Interviewer: The target is the TY-Chap N-terminal domain-containing protein from Nocardia nova.

Target sequence: MDEVVALVRRTLAATTGDGDDVAVLTAGAGFVQWLGYPDAVQIEITHPALAQRKSWWRRSSPPNPLREAKIAALTDLGFTQGPVNYGREISTTELDWDQIAAIIASVLDRVLDVRDADSISIETF

Starting nanobody, numbered sequentially: QVQLVESGGGLVQPGRSLRLSCAASGYDRSIKYMAWYRQAPGKQRELVASITSGGRTRYADSVKGRFTISRDNGKNTVYLQMNSLKPEDTAVYYCNVGFWIYWGQGTQVTVSS

Backbone model:
């Protein structure tokens, strides 16, 4: 967790100043990505487990406890669902960059099931 | 307050071209990221192409080599040049700004014989 927070913090620093604008952190089948500004970050997340299962060709799916747990985690972390993915915009008037990094690391842990920083593939641009 | 106005959709024969445009206004920051998504009936909305203010582009594998995204930073306008259109490109195309946040109303593209 501390290594993941540090990795996220460095990546935020690289994408919220004069350098790159976007970060994509991929872990397994899911990703967290953000668009950085000097005073804010717009974060988007997806994972296949967030999709509603359609095992029975367009029947209503029964409740999925794993999906529900991930949605609850996102809701607890202030994320809302958009047309494609979940997202949150955070301003540095609300939270500092260390707190923002901790939130992103918590998403990586609770939603993407990240166990160590080596499992994260990073692209910035 | 943010408005995204798409144009350029229509009905065309396979192999033909269309150019989509989307003009953004009312955004309270510089627009660093603009994208085109599409949604076919019964399918999920998917990324087609994206472009940053620095000119970096990304494309879905299904459109690489046929579609080109570009932008005019002075007009906050993004374009999608769609060449060699196929029936499977039929969808409503949506302009997107700010990743998940701002979306246009969509423009229909239909590729049919």
């Amino acid at each position: 967790m501390d290594e993941v927070v540090a990795l996220v913090r460095r990546t935020l620093a690289a994408t919220t100043g004069d350098g790159d604008d976007v970060a994509v952190l991929t872990a397994g089948a899911g990703f967290v990505q953000w668009l950085g500004y000097p005073d804010a970050v717009q974060i988007e997340i997806t994972h296949p487990a967030l999709a509603q299962r359609k095992s029975w060709w367009r029947r209503s799916s029964p409740p999925n406890p794993l999906r529900e747990a991930k949605i609850a985690a996102l809701t607890d972390l202030g994320f809302t669902q958009g047309p494609v993915n979940y997202g949150r915009e955070i301003s540095t008037t609300e939270l500092d960059w260390d707190q923002i990094a901790a939130i992103i690391a918590s998403v990586l842990d609770r939603v993407l099931d990240v166990r160590d920083a080596d499992s994260i593939s990073i692209e910035t641009f | 307050q943010v408005q995204l106005v798409e144009s350029g959709g229509g009905l065309v024969q396979p192999g033909r071209s269309l150019r989509l445009s989307c003009a953004a206004s009312g955004y309270d920051r510089s627009i660093k990221y603009m994208a085109w998504y599409r949604q076919a009936p019964g399918k999920q909305r998917e990324l087609v192409a994206s472009i940053t203010s620095g000119g970096r582009t990304r494309y879905a594998d299904s459109v690489k080599g046929r579609f080109t995204i570009s932008r005019d930073n002075g007009k906050n306008t993004v374009y999608l040049q769609m060449n060699s259109l196929k029936p499977e490109d039929t969808a409503v195309y949506y302009c997107n700004v700010g990743f998940w946040i701002y979306w246009g109303q969509g423009t229909q593209v239909t590729v049919s014989s």

Designer: All structures and effects here are computed, with outcomes drawn from comparing predicted interfaces rather than from measurement.

Interviewer: The binder's W100, in CDR3, packs against target E44, G87 and R88 and hydrogen-bonds to the I43 backbone. How would you characterise binding with W100L?

Designer: Predicted binding is impaired. Leucine keeps only the E44 contact, probably because it lacks the indole's broad face and hydrogen-bond donor.

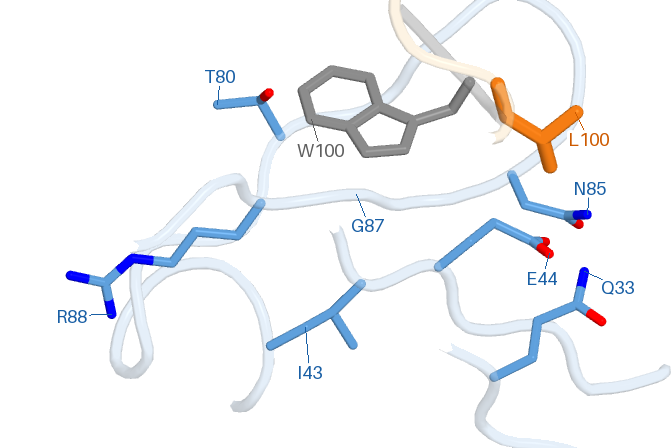
W100L near target I43, E44, G87 and R88, with the old side chain gray, the new one orange and target residues blue. Each close-up shows one of several predicted models, with close polar atoms joined by dashes; the discussion ignores those that don't recur across predictions.

Interviewer: Can W100I with R58W be regarded as beneficial? The binder's R58, in CDR2, forms a salt bridge with target E123 and rests on F125.

Designer: No, the pair is predicted to be inconsequential, so the baseline stays. W58 finds no stable contact, and I100 meets target E44, V84 and N85. Compensation may come from the binder's I101 reaching target G87 and R88, and its Y102 hydrogen-bonding to E89.

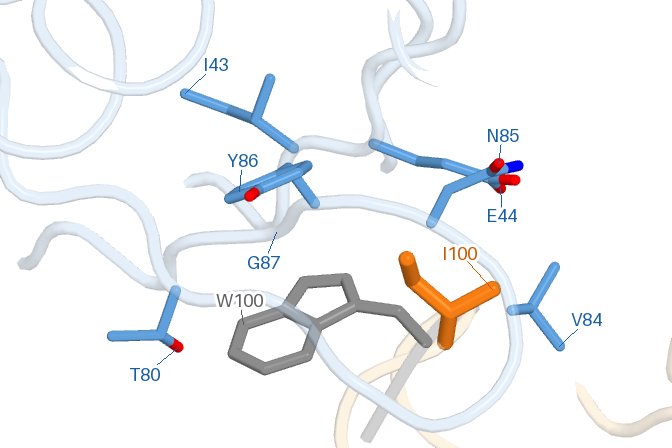
W100I with target E44, V84, N85 and G87.

Interviewer: The binder's F99, in CDR3, lies against target V22, Q33, W34, L35 and E44. Could F99L cost some grip?

Designer: Yes, the predicted grip loosens. Leucine loses V22 and E44, suggesting that a ring covers this patch of strands better.

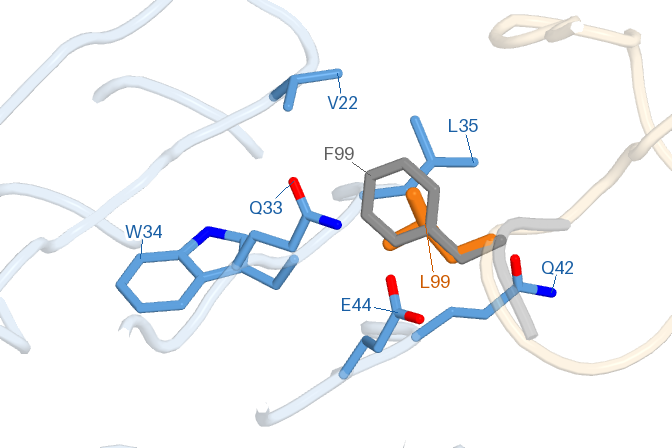
F99L with target V22, Q33, W34, L35 and E44.

Interviewer: What about S30K with I101K? In CDR1, the backbone of S30 hydrogen-bonds to target Y37, while I101 in CDR3 touches target Q42 and E89.

Designer: Predicted binding improves, making this the baseline. K30 keeps the backbone bond, and K101 forms a salt bridge with E89. The binder's W100 gives up its I43 hydrogen bond but now packs on target Q42, I43 and Y86. Charge pairing plausibly helps, though neither mutation is isolated.

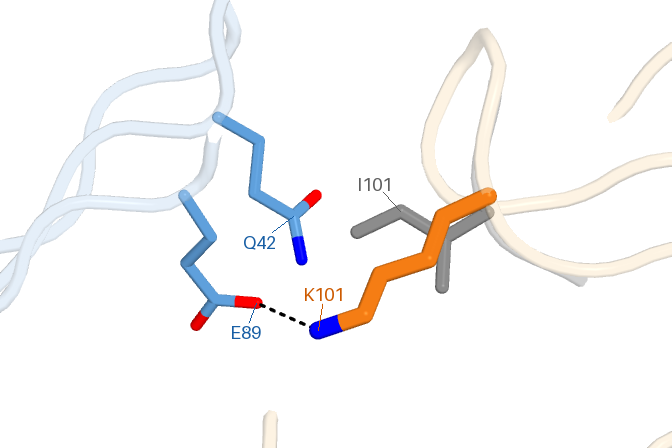
I101K with target Q42 and E89.

Interviewer: Is R29G with F99P beneficial? R29, in CDR1, leans on target Y37 and pairs with D39 and E89, while F99 covers target Q33 to L35 and E44.

Designer: No, it is predicted to be highly detrimental. Glycine holds no lasting contact, proline touches only target L35 and Q42, and CDR1's hydrogen bonds to target Q42 and Y37 disappear. Losing both the charge and the ring probably matters, and proline may distort the loop.

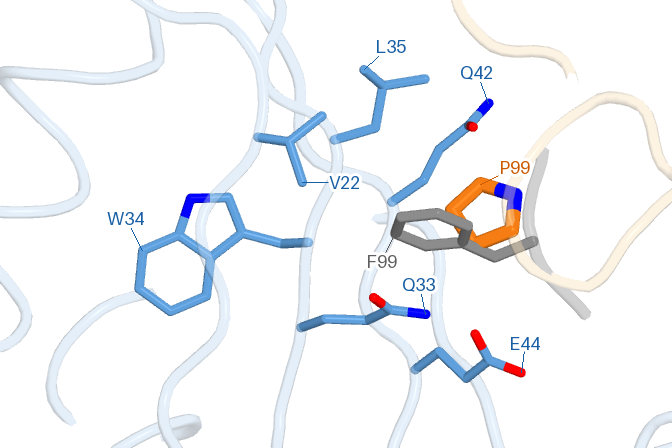
F99P with target Q33, W34, L35, Q42 and E44.

Interviewer: The binder's Y33, in CDR1, packs on target L35, and its G98, in CDR3, grazes L35 and Q42. Could Y33E with G98R weaken the hold?

Designer: Yes, the predicted hold weakens sharply. No reliable binding arrangement emerges, so contacts cannot explain it. Charges beside hydrophobic L35 may be poorly tolerated.

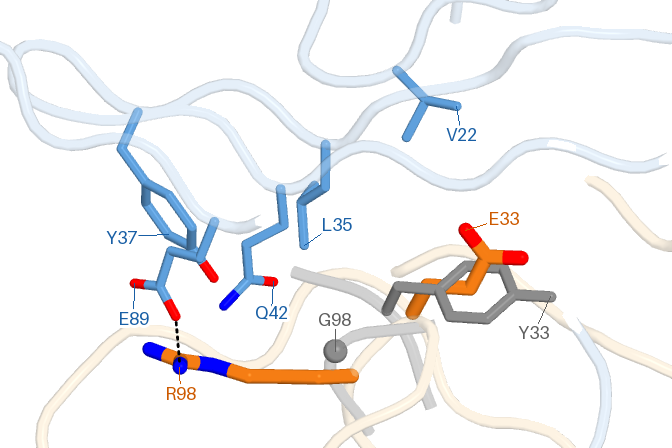
G98R and Y33E with target L35, Y37 and Q42.

Interviewer: How does R56S with W100L fare? R56, in CDR2, rests on target F125, and W100 now spans target Q42, I43 and Y86 to E89.

Designer: Predicted binding is severely impaired. Serine still touches F125, but leucine reaches only target E44 and V84, and CDR1 loses polar links to target Y37, Q42 and E89. The lost indole is the likelier cause, given W100L's earlier result.

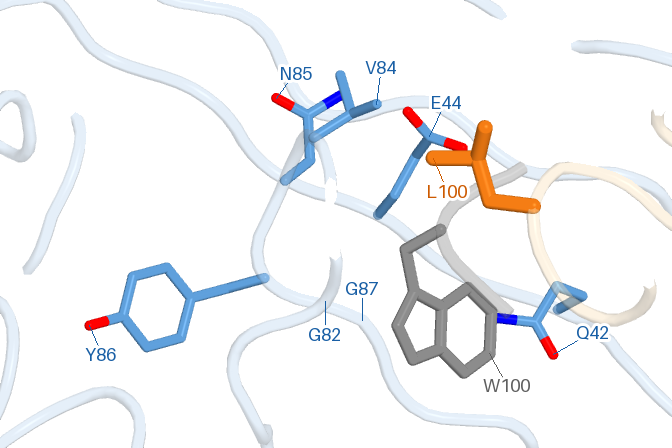
W100L with target Q42, E44, V84, Y86 and G87.

Interviewer: Can F99Y, at the ring covering target Q33 to L35 and E44, be considered beneficial?

Designer: Yes, it is predicted to be beneficial and becomes the baseline. Tyrosine touches the same residues, so the contacts don't explain the gain. Its hydroxyl may suit the polar surroundings of Q33 and E44.

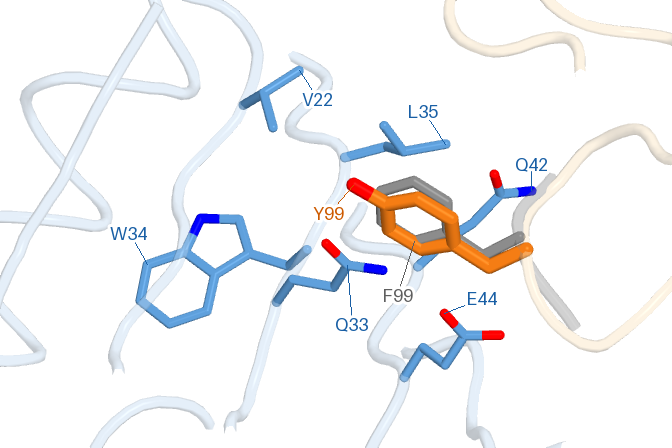
F99Y with target Q33, W34, L35 and E44.

Interviewer: Could R56S, Y99L and W100L together cost grip? R56 currently pairs with target E123 and touches F125. Y99 covers its usual patch, and W100 adds a backbone hydrogen bond to target E44 to its broad packing.

Designer: Yes, the modelled grip loosens greatly. S56 only brushes F125, L99 keeps tyrosine's partners, and L100 retreats to target E44, V84 and N85. Shrinking both aromatic residues probably leaves too little buried surface.

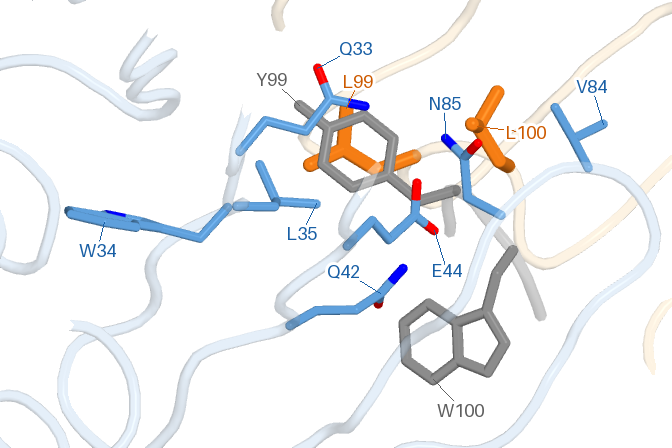
W100L and Y99L with target Q33, L35, E44, V84 and N85.

Interviewer: Characterise binding with Y27H, R29Y and Y99F. Y27, in CDR1, hydrogen-bonds to target Q42, R29 pairs with target D39 and E89, and Y99 lies on Q33 to L35 and E44.

Designer: Binding is predicted to be badly impaired. H27 has no stable partner, and Y29 packs on target Y37 and A40 without the salt bridges. F99 keeps its contacts but undoes a favorable mutation. Any of these could contribute.

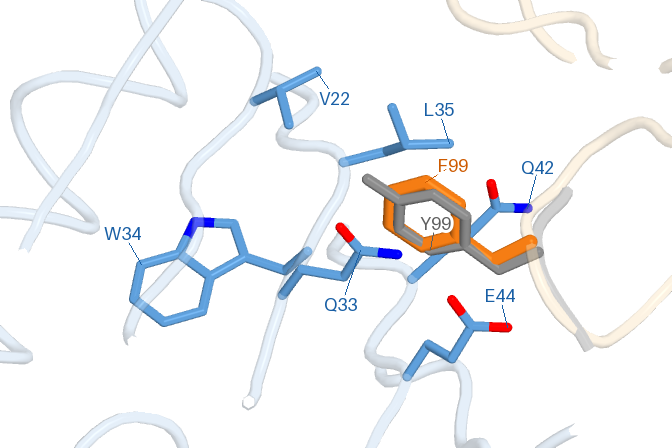
Y99F with target Q33, W34, L35 and E44.

Interviewer: Do Y33D, G98F and Y99F help? All three original residues border target L35, G98 only lightly.

Designer: No, they are predicted to be very detrimental, and the binder has no dependable placement. An acid at binder position 33 or a bulky ring at 98 could be responsible, but no contacts are available to decide.

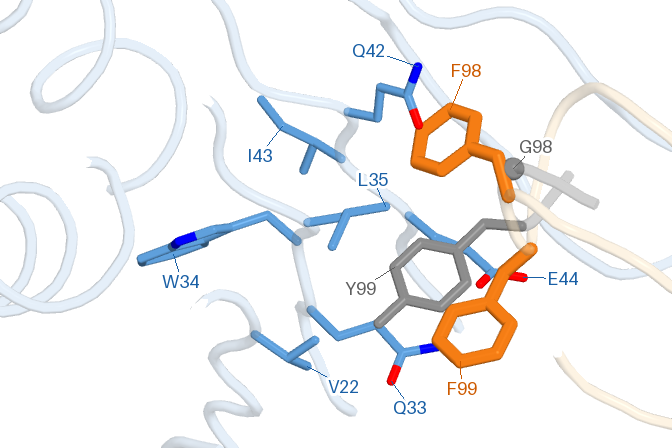
Y99F and G98F with target Q33, L35, Q42 and E44.

Interviewer: Could Y27L, R58F and G98Q cost grip? Y27 bonds to target Q42, R58 now has no regular partner, and G98 skims target L35 and Q42.

Designer: No, the predicted grip tightens, and all three enter the baseline. Q98 packs on target L35 and hydrogen-bonds to Y37 and Q42. L27 and F58 make no persistent contact, and CDR2 loses its salt bridge to target E123. Glutamine's amide, which can both donate and accept hydrogen bonds, is the likeliest source of the gain, although it isn't tested alone.

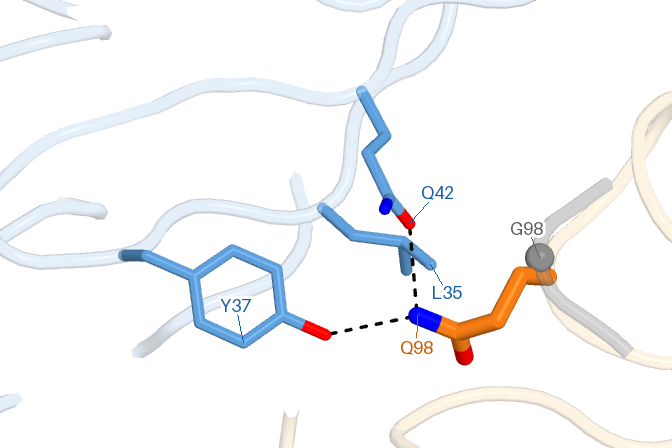
G98Q with target L35, Y37 and Q42.

Interviewer: What happens with Y99Q, which replaces the ring on target Q33 to L35 and E44?

Designer: Predicted binding is greatly impaired. Glutamine hydrogen-bonds to the target's Q33 backbone and touches L35 and E44, but loses W34. The binder's W100 also stops packing on target Q42 and I43. Polarity apparently cannot replace a flat aromatic face here.

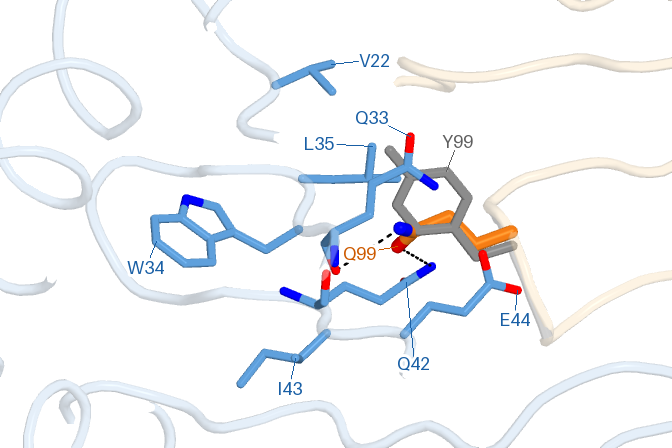
Y99Q with target Q33, W34, L35 and E44.

Interviewer: R56 now touches only target F125. Is R56S alone beneficial?

Designer: No, it is inconsequential in the prediction, and R56 stays. Serine preserves the contact. This suggests the earlier mutants containing R56S suffered mainly from their CDR3 mutations.

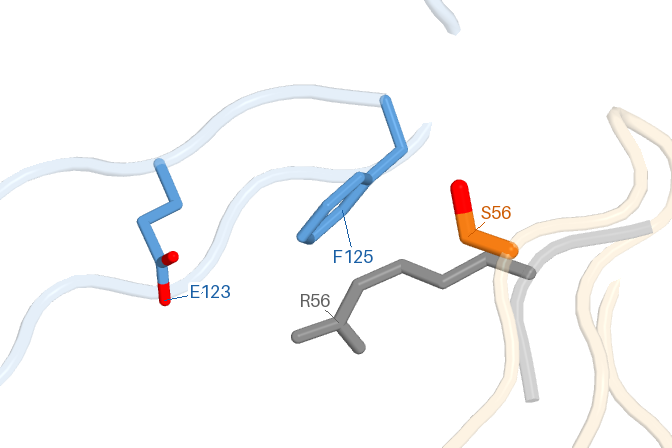
R56S with target E123 and F125.

Interviewer: Could Y99G, W100F and K101S loosen the grip? The original residues provide the packing around target L35 and G87 and a salt bridge to E89.

Designer: Yes, the predicted grip loosens drastically, with no trustworthy docking. Removing one ring, shrinking another and dropping a charge probably strips CDR3 of too much at once.

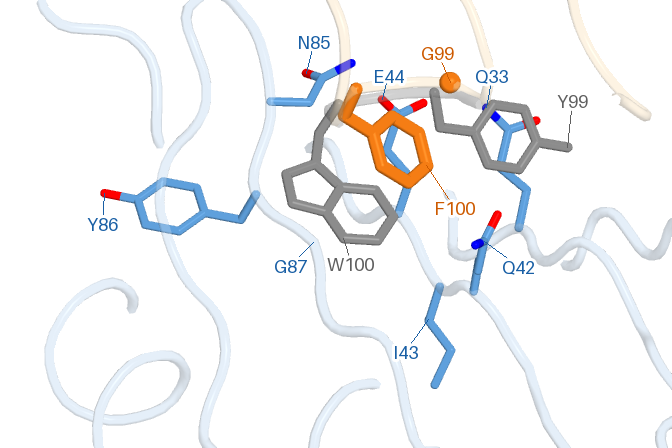
W100F and Y99G laid onto the baseline's pose, with target Q33, Q42, E44 and G87.

Interviewer: How would you characterise R56I, again at the contact with target F125?

Designer: Predicted binding is essentially unchanged, so the baseline stands. Isoleucine also rests on F125, which seems to accept quite different side chains.

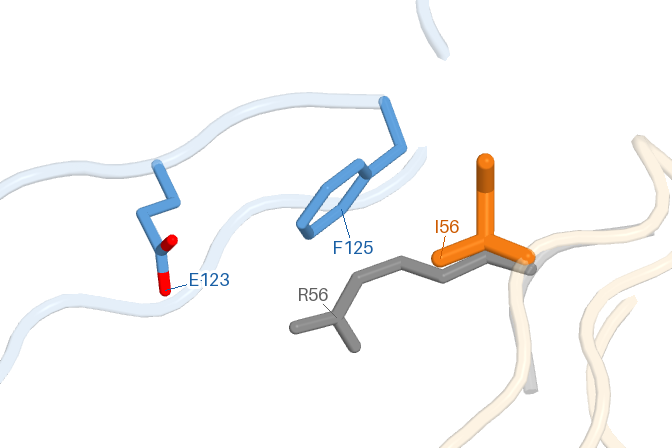
R56I with target E123 and F125.

Interviewer: Can Y33V, R56K and K101N be regarded as beneficial? The original residues contact target L35, F125 and E89, respectively.

Designer: No, they are predicted to be strongly detrimental. V33 and K56 keep their partners, but N101 loses the salt bridge and merely grazes target Q42, while W100 leaves target I43. The lost charge is a plausible cause, though valine's smaller surface may also matter.

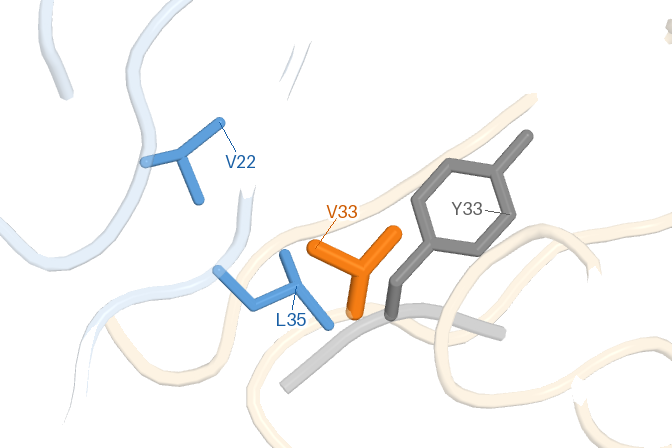
Y33V with target V22 and L35.

Interviewer: Which design comes out best?

Designer: The one carrying Y27L, S30K, R58F, G98Q, F99Y and I101K. It is predicted to bind far better than the start, with a confidently modelled interface.

Final sequence: QVQLVESGGGLVQPGRSLRLSCAASGLDRKIKYMAWYRQAPGKQRELVASITSGGRTFYADSVKGRFTISRDNGKNTVYLQMNSLKPEDTAVYYCNVQYWKYWGQGTQVTVSS

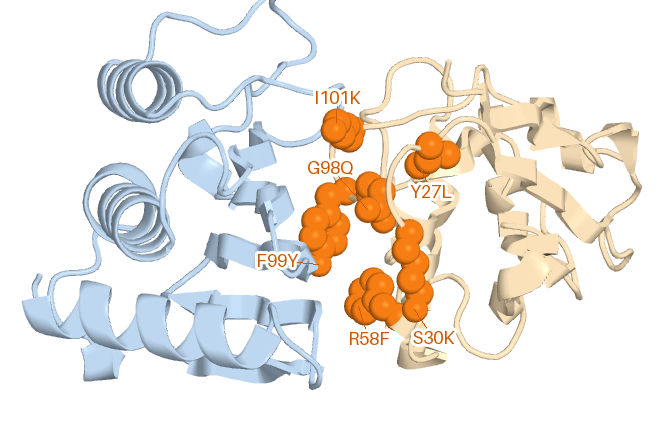
The final complex, with the target pale blue, the binder pale orange and side chains that differ from the start as orange spheres.

Interviewer: What does this target want from a binder?

Designer: The predictions favor an aromatic CDR3 core: tyrosine at 99 over target Q33 to L35 and E44, and tryptophan at 100 across target Q42, I43 and Y86 to E89. Glutamine at 98 appears to suit target Y37 and Q42.

Around that core, they favor positive charges facing acids: binder R29 with target D39 and E89, K101 with E89, and K32 with D21. The binder's Y33 rests on target L35, and its framework Y37, R45 and W103 sit against V84, though K32 and the framework are never varied. Binder position 56 is tolerant, and 27 and 58 need no direct contact in the best design.

They argue against non-aromatic residues at 99 and leucine at 100. Less certainly, because the evidence comes from combined mutants, they disfavor removing the charge at 29 or 101, acids at 33, and arginine or phenylalanine at 98.